# Mutating an antibody Fv against an Acetobacteraceae DUF3293 domain-containing protein

Target sequence: MVAAAQRWRAAYAATTYRARYRGRRVAVRLGQRGPGWVGQGAFVTGWNPRSVVQGRPANHRAQARLRAVLRGQGLRLAEGFGQPDDDHPGEPMLLAFPLRPALAARIGRAFRQNAVLLVAPRRPARLLWLR

Starting heavy and light chains, each numbered sequentially: VH: EVQLQESGPSLVKPSQTLSLTCSVTGDSITKGAWSWIRKFPGNKLEYMGYISSDGNTYYHPSLKSRISITRDTSKNQYYLQLNSVTTEDTATYYCARRRYFYWGQGTSVTVSS VL: DIVLTQSPATLSVTPGDSVSLSCRASQSVFLALHWYQQKSHESPRLLIKYIDVLESGIPSRFSGSGSGTDFTLSINSVETEDFGMYFCQQMGQYLSTFGGGTKLEIK

All structures and effects on binding here are a computational model's predictions, not measurements.

## Step 1: light Val53Glu

Light Val53, in CDR-L2, only grazes target Arg25.

Predicted binding is greatly improved, and the mutant becomes the working design. Glu53 lies against target Arg18 and Arg25 and forms a salt bridge with Arg18, while heavy Arg99 gains one with target Asp85. An acid probably suits this positively charged patch better than a short hydrophobic group does.

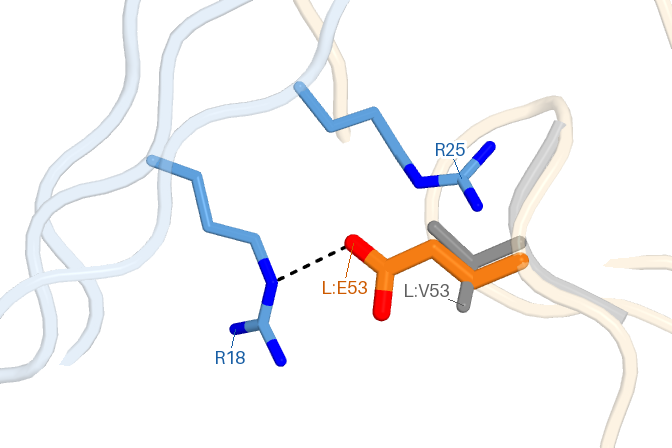
Light Val53Glu beside target Arg18 and Arg25, with the old side chain gray, the new one orange and target residues blue. The close-ups each come from a single predicted structure, whose polar contacts are dashed; the description keeps to bonds found in a majority of the models.

## Step 2: heavy Asp54Ser + light Ser28Asp + light Ala32Phe

Heavy Asp54 brushes target His88, light Ser28 hydrogen-bonds through its backbone to target Arg56, and light Ala32 rests against target Phe81.

The combination is predicted to bind worse and is dropped. Ser54 has no lasting contact, Asp28 adds target His60, and Phe32 adds target Gly90 and Pro92. However, heavy Arg99 loses its bonds to target Asp85, and light Phe30 leaves target Phe81. The added bulk may shift neighboring loops, though no single mutation can be blamed.

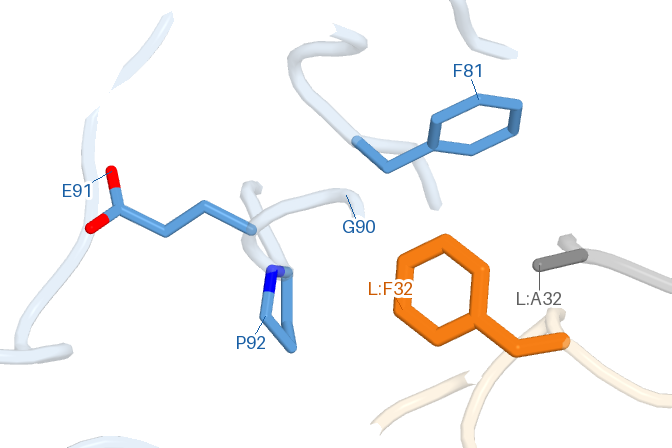
Light Ala32Phe with target Phe81, Gly90, Glu91 and Pro92.

## Step 3: heavy Arg97Asn + light Ala32Tyr + light Tyr94His

Heavy Arg97 forms a salt bridge with target Asp87. Light Ala32 touches target Phe81, and light Tyr94 touches target Pro89.

This variant is far less likely to bind, by the model, and is discarded. It cannot be placed reliably on the target, so there are no contacts to interpret. Losing the salt bridge and crowding light position 32 are both plausible causes.

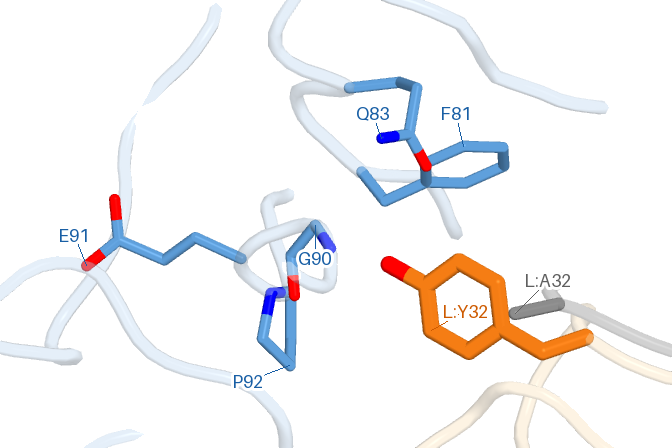
Light Ala32Tyr with target Phe81, Gln83 and Gly90 to Pro92.

## Step 4: heavy Ser53Asp + light Phe30Ile

Heavy Ser53 sits at the fringe of target Asp86. Light Phe30, in CDR-L1, nestles against target Trp47, His60, Phe81 and Pro92.

Predicted binding is sharply reduced, so the working design stays. The modelled complex is too uncertain to read. An aspartate may be repelled by target Asp86, and isoleucine may fit the ring-rich surface less well than phenylalanine.

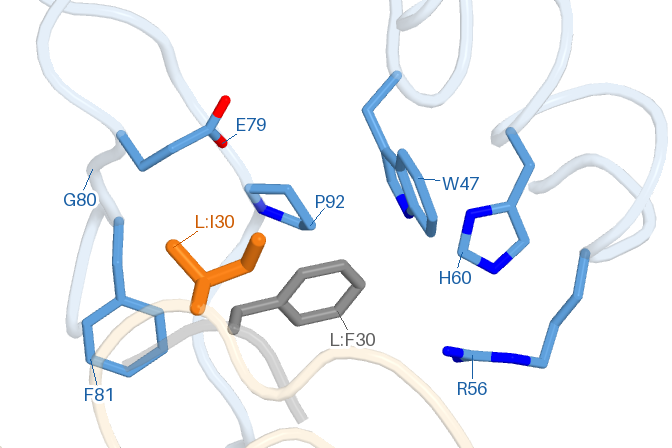
Light Phe30Ile with target residues including Trp47, His60, Phe81 and Pro92.

## Step 5: heavy Arg97Val + light Tyr50Leu + light Gly92Pro

Heavy Arg97 pairs with target Asp87, light Tyr50 lies against target Arg18 and Phe81, and light Gly92 makes only glancing contact with target Arg56.

The set is predicted to be severely damaging and is rejected. No trustworthy arrangement emerges. Removing a charge pair, removing an aromatic ring or constraining CDR-L3 with proline could each contribute.

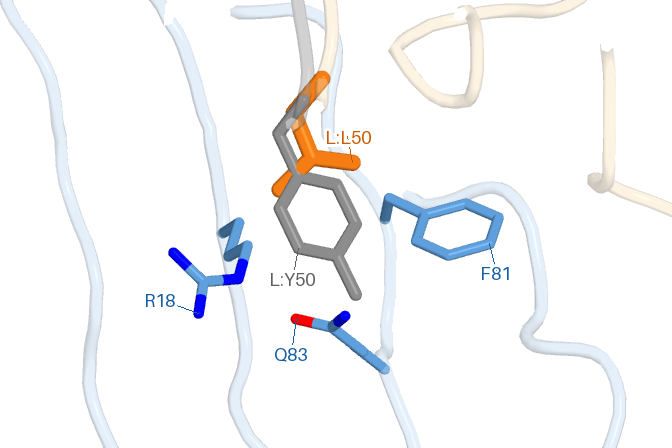
Light Tyr50Leu with target Arg18, Phe81 and Gln83.

## Step 6: heavy Arg98Thr + light Phe30Trp + light Tyr50Leu

Heavy Arg98 hydrogen-bonds to the backbone of target Asp87. Light Phe30 fills the site around target Trp47, and light Tyr50 meets target Arg18 and Phe81.

The model expects much worse binding, and these mutations are left behind. Again the binder's position is unresolved. Light Phe30 and Tyr50 both touch target Phe81, so changing them together may spoil a shared fit, but that is conjecture.

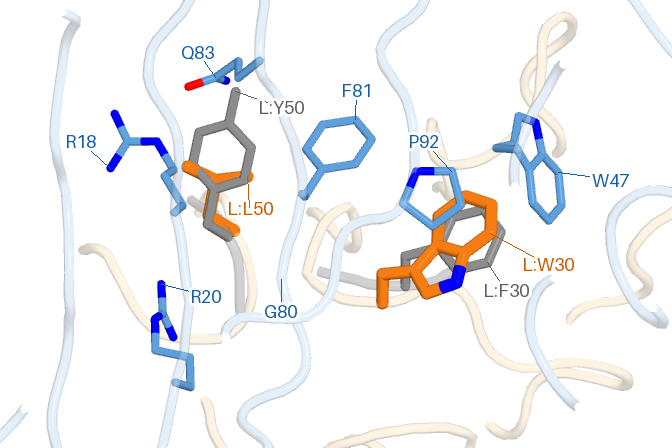
Light Phe30Trp and Tyr50Leu with target residues including Arg18, Trp47, Phe81 and Pro92.

## Step 7: heavy Ala33Tyr + light Gly92Leu

Heavy Ala33, in CDR-H1, touches target Asp87 and hydrogen-bonds to it through its own backbone. Light Gly92 skims target Arg56.

The pair is predicted to be advantageous, and both join the working design. Tyr33 keeps the backbone bond, spreads across target Asp86 to His88 and hydrogen-bonds to His88. Leu92 reaches target Trp47 and Pro92, while light Phe30 slips off target Phe81. Both larger side chains seem to fill unused space, although their shares of the gain are unknown.

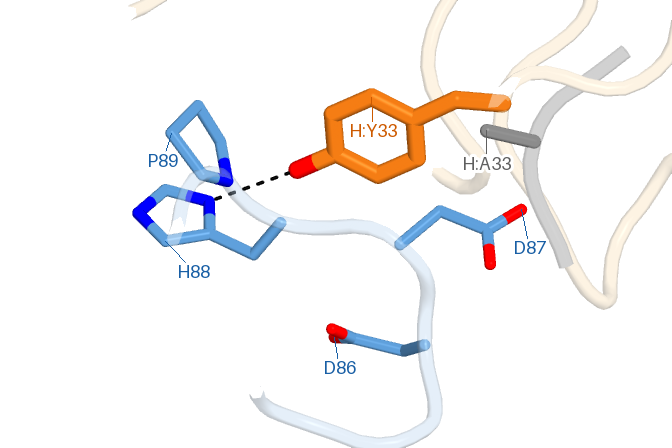
Heavy Ala33Tyr with target Asp86, Asp87, His88 and Pro89.

## Step 8: light Ala32Lys

Light Ala32 presents its methyl group to target Phe81.

Predicted binding is reduced, and alanine stays. Lys32 still touches Phe81 and adds a hydrogen bond to the backbone of target Gly90. Elsewhere, heavy Tyr33 loses its hydrogen bond to target His88, and heavy Arg98 loses its bond to target Asp87. As with the aromatic replacements, the likely problem is size: a local gain appears to disturb the heavy chain's fit.

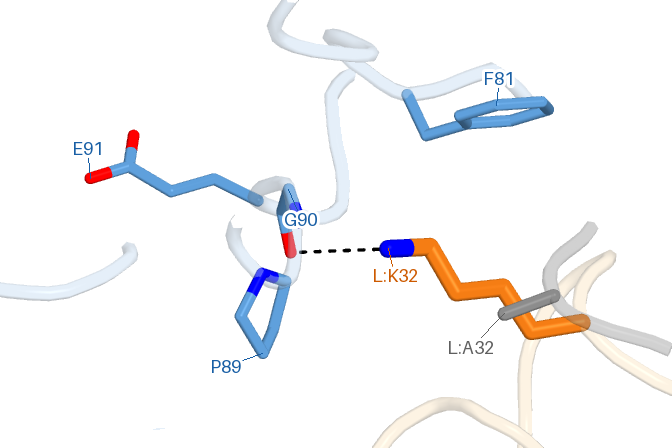
Light Ala32Lys with target Phe81, Pro89, Gly90 and Glu91.

## Step 9: light Tyr50Arg

Light Tyr50, in CDR-L2, now covers target Arg18, Phe81 and Gln83.

The mutant is less likely to bind, by the model, and is not kept. Arg50 loses Phe81 and Gln83 and puts a positive charge beside Arg18. Light Leu31 also parts from target Arg18. Lost aromatic packing probably matters, with repulsion adding to the cost.

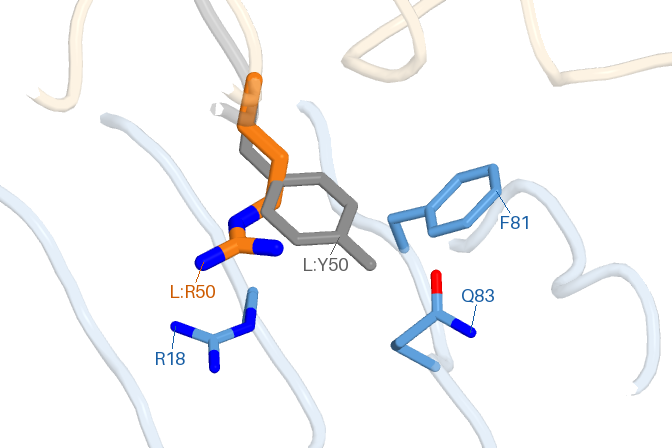
Light Tyr50Arg with target Arg18, Phe81 and Gln83.

## Step 10: heavy Arg98Val + light Tyr50Arg + light Tyr94Arg

Heavy Arg98 bonds to the backbone of target Asp87, light Tyr50 spans target Arg18, Phe81 and Gln83, and light Tyr94 leans on target Pro89.

Together they are predicted to be damaging, so the working design is unchanged. Val98 makes no consistent contact, Arg50 again crowds target Arg18, and Arg94 retains Pro89. Heavy Tyr100 picks up the bond to the target Asp85 backbone that heavy Arg99 loses. Light Tyr50Arg is unfavorable alone, which leaves the other two mutations hard to judge.

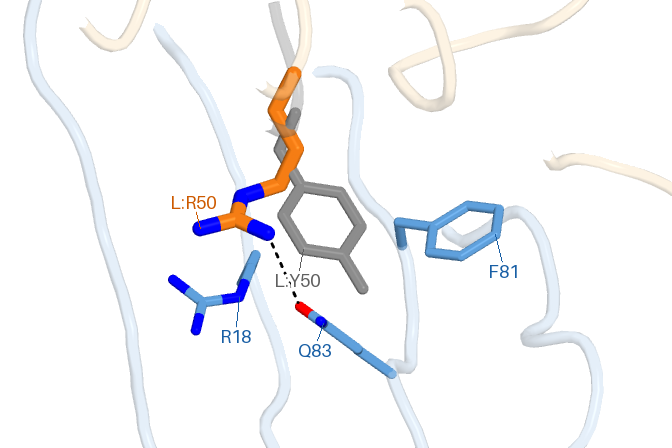
Light Tyr50Arg beside target Arg18, Phe81 and Gln83.

## Step 11: light Phe30Ile + light Tyr50Glu + light Ile51Phe

Light Phe30 contacts target Trp47, His60 and Pro92. Light Tyr50 contacts target Arg18, Phe81 and Gln83, and light Ile51 contacts target Arg20.

This design is predicted to bind far worse and is set aside. Ile30 trades Trp47 and His60 for target Glu79, while Phe51 stays against Arg20. Glu50 forms a salt bridge with Arg18 but gives up Phe81 and Gln83. Heavy Arg99 also loses its salt bridge with target Asp87. The new charge pair apparently cannot offset the lost contacts.

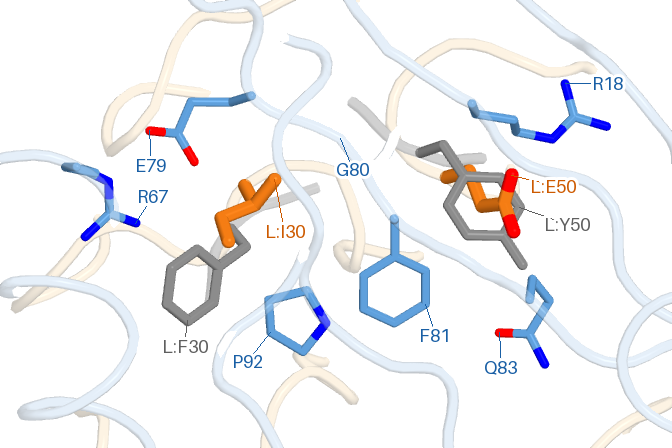
Light Phe30Ile and Tyr50Glu with target residues including Arg18, Glu79, Phe81 and Pro92.

## Step 12: heavy Gly32Lys + heavy Ser53Asn + heavy Arg99Ser

Heavy Gly32 hardly reaches target Asp86 and Asp87, and heavy Ser53 now has no persistent contact. Heavy Arg99 touches target Gln83, bonds to the backbone of target Pro84 and Asp85, and forms a salt bridge with Asp87.

Predicted binding is improved, and all three are carried forward. Lys32 lies along target Asp85 to Asp87, Asn53 hydrogen-bonds to Asp86, and Ser99 bonds to the Asp87 backbone. Heavy Tyr33 swaps its hydrogen bond to target His88 for a backbone bond with Asp86, and heavy Arg97 gains the Asp85 backbone. This wider polar network may outweigh the lost salt bridge, with lysine preserving positive charge near the acidic loop. The credit belongs to the set.

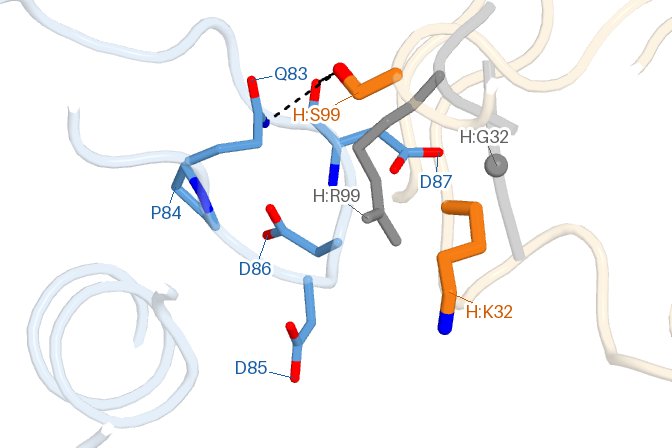
Heavy Arg99Ser and Gly32Lys with target Gln83 to Asp87.

## Step 13: heavy Tyr33Glu + light Ala32Leu + light Lys49Thr

Heavy Tyr33 stretches along target Asp86 to Pro89, light Ala32 abuts target Phe81, and light framework residue Lys49 sits near the similarly charged target Arg18.

The model makes binding much less likely, and none of these is adopted. Glu33 keeps only Asp87, Leu32 adds target Gly90 and Pro92, and Thr49 is out of regular contact. Heavy Arg97 and Arg98 lose their hydrogen bonds to the target backbone. An acid facing the acidic loop and extra bulk at light 32 probably overwhelm any relief of repulsion.

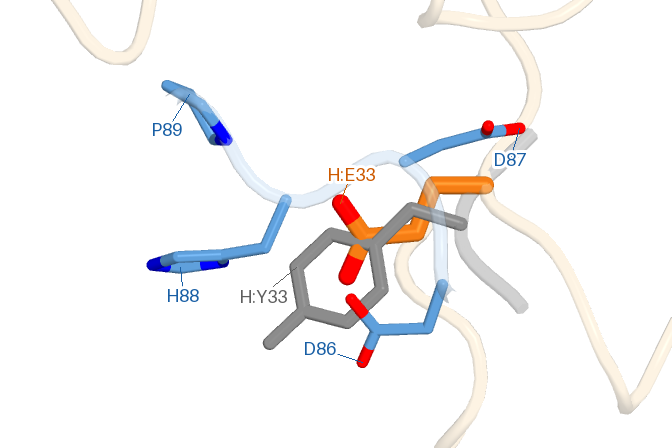
Heavy Tyr33Glu with target Asp86, Asp87, His88 and Pro89.

## Step 14: heavy Arg98Lys

Heavy Arg98, in CDR-H3, hydrogen-bonds to the backbone of target Asp87 and touches target Pro89.

The mutation is predicted to be tolerated, with binding about unchanged, and the working design keeps arginine. Lys98 only brushes those residues, so that hydrogen bond seems dispensable here. Retaining the positive charge may be enough.

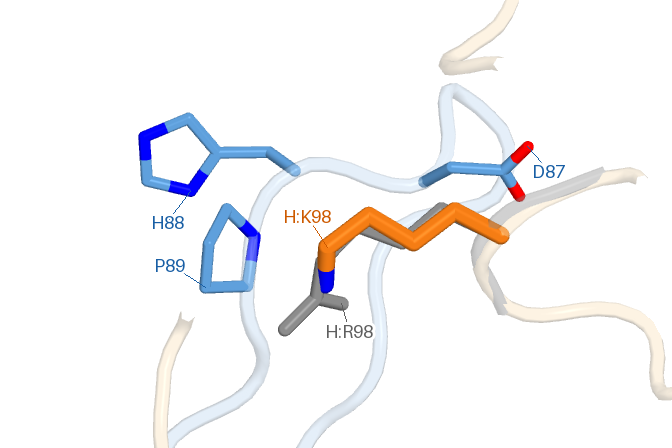
Heavy Arg98Lys with target Asp87, His88 and Pro89.

## The final design

The best design carries heavy Gly32Lys + Ala33Tyr + Ser53Asn + Arg99Ser and light Val53Glu + Gly92Leu. It is predicted to bind far better than the start, with a confidently modelled interface.

Final sequences: VH: EVQLQESGPSLVKPSQTLSLTCSVTGDSITKKYWSWIRKFPGNKLEYMGYISNDGNTYYHPSLKSRISITRDTSKNQYYLQLNSVTTEDTATYYCARRSYFYWGQGTSVTVSS VL: DIVLTQSPATLSVTPGDSVSLSCRASQSVFLALHWYQQKSHESPRLLIKYIDELESGIPSRFSGSGSGTDFTLSINSVETEDFGMYFCQQMLQYLSTFGGGTKLEIK

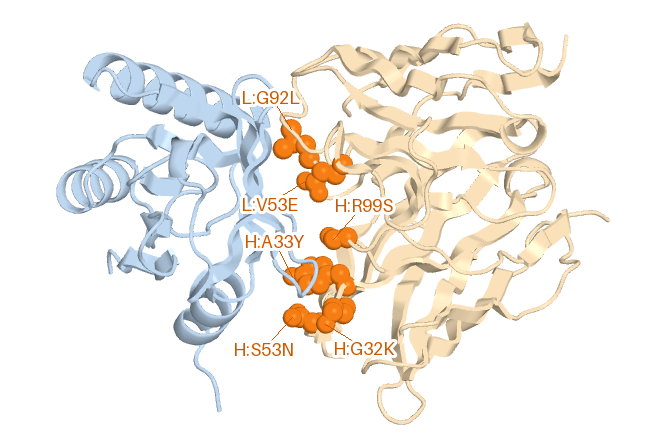
The final complex, with the target pale blue, the binder pale orange and side chains that differ from the start as orange spheres.

## What this target wants

At the target's acidic Asp85 to Asp87 loop, the predictions favor positive charges and hydrogen-bonding groups: heavy Lys32, Tyr33, Asn53, Arg97 and Ser99, with arginine or lysine at heavy 98. At target Arg18, Arg20 and Arg25, they favor acids. Light Glu53 is the clearest single gain, alongside the untested light Asp52.

Around target Trp47, Phe81 and Pro92, they favor well-fitted hydrophobic and aromatic side chains: light Phe30, Leu31, Tyr50 and Leu92, with a small alanine at light 32.

The predictions argue against enlarging light 32 or replacing light Tyr50, even to gain a salt bridge. Variants that replace light Phe30 or heavy Arg97, or add acids at heavy 33 or 53, also fare poorly, although those changes were only tried in combinations.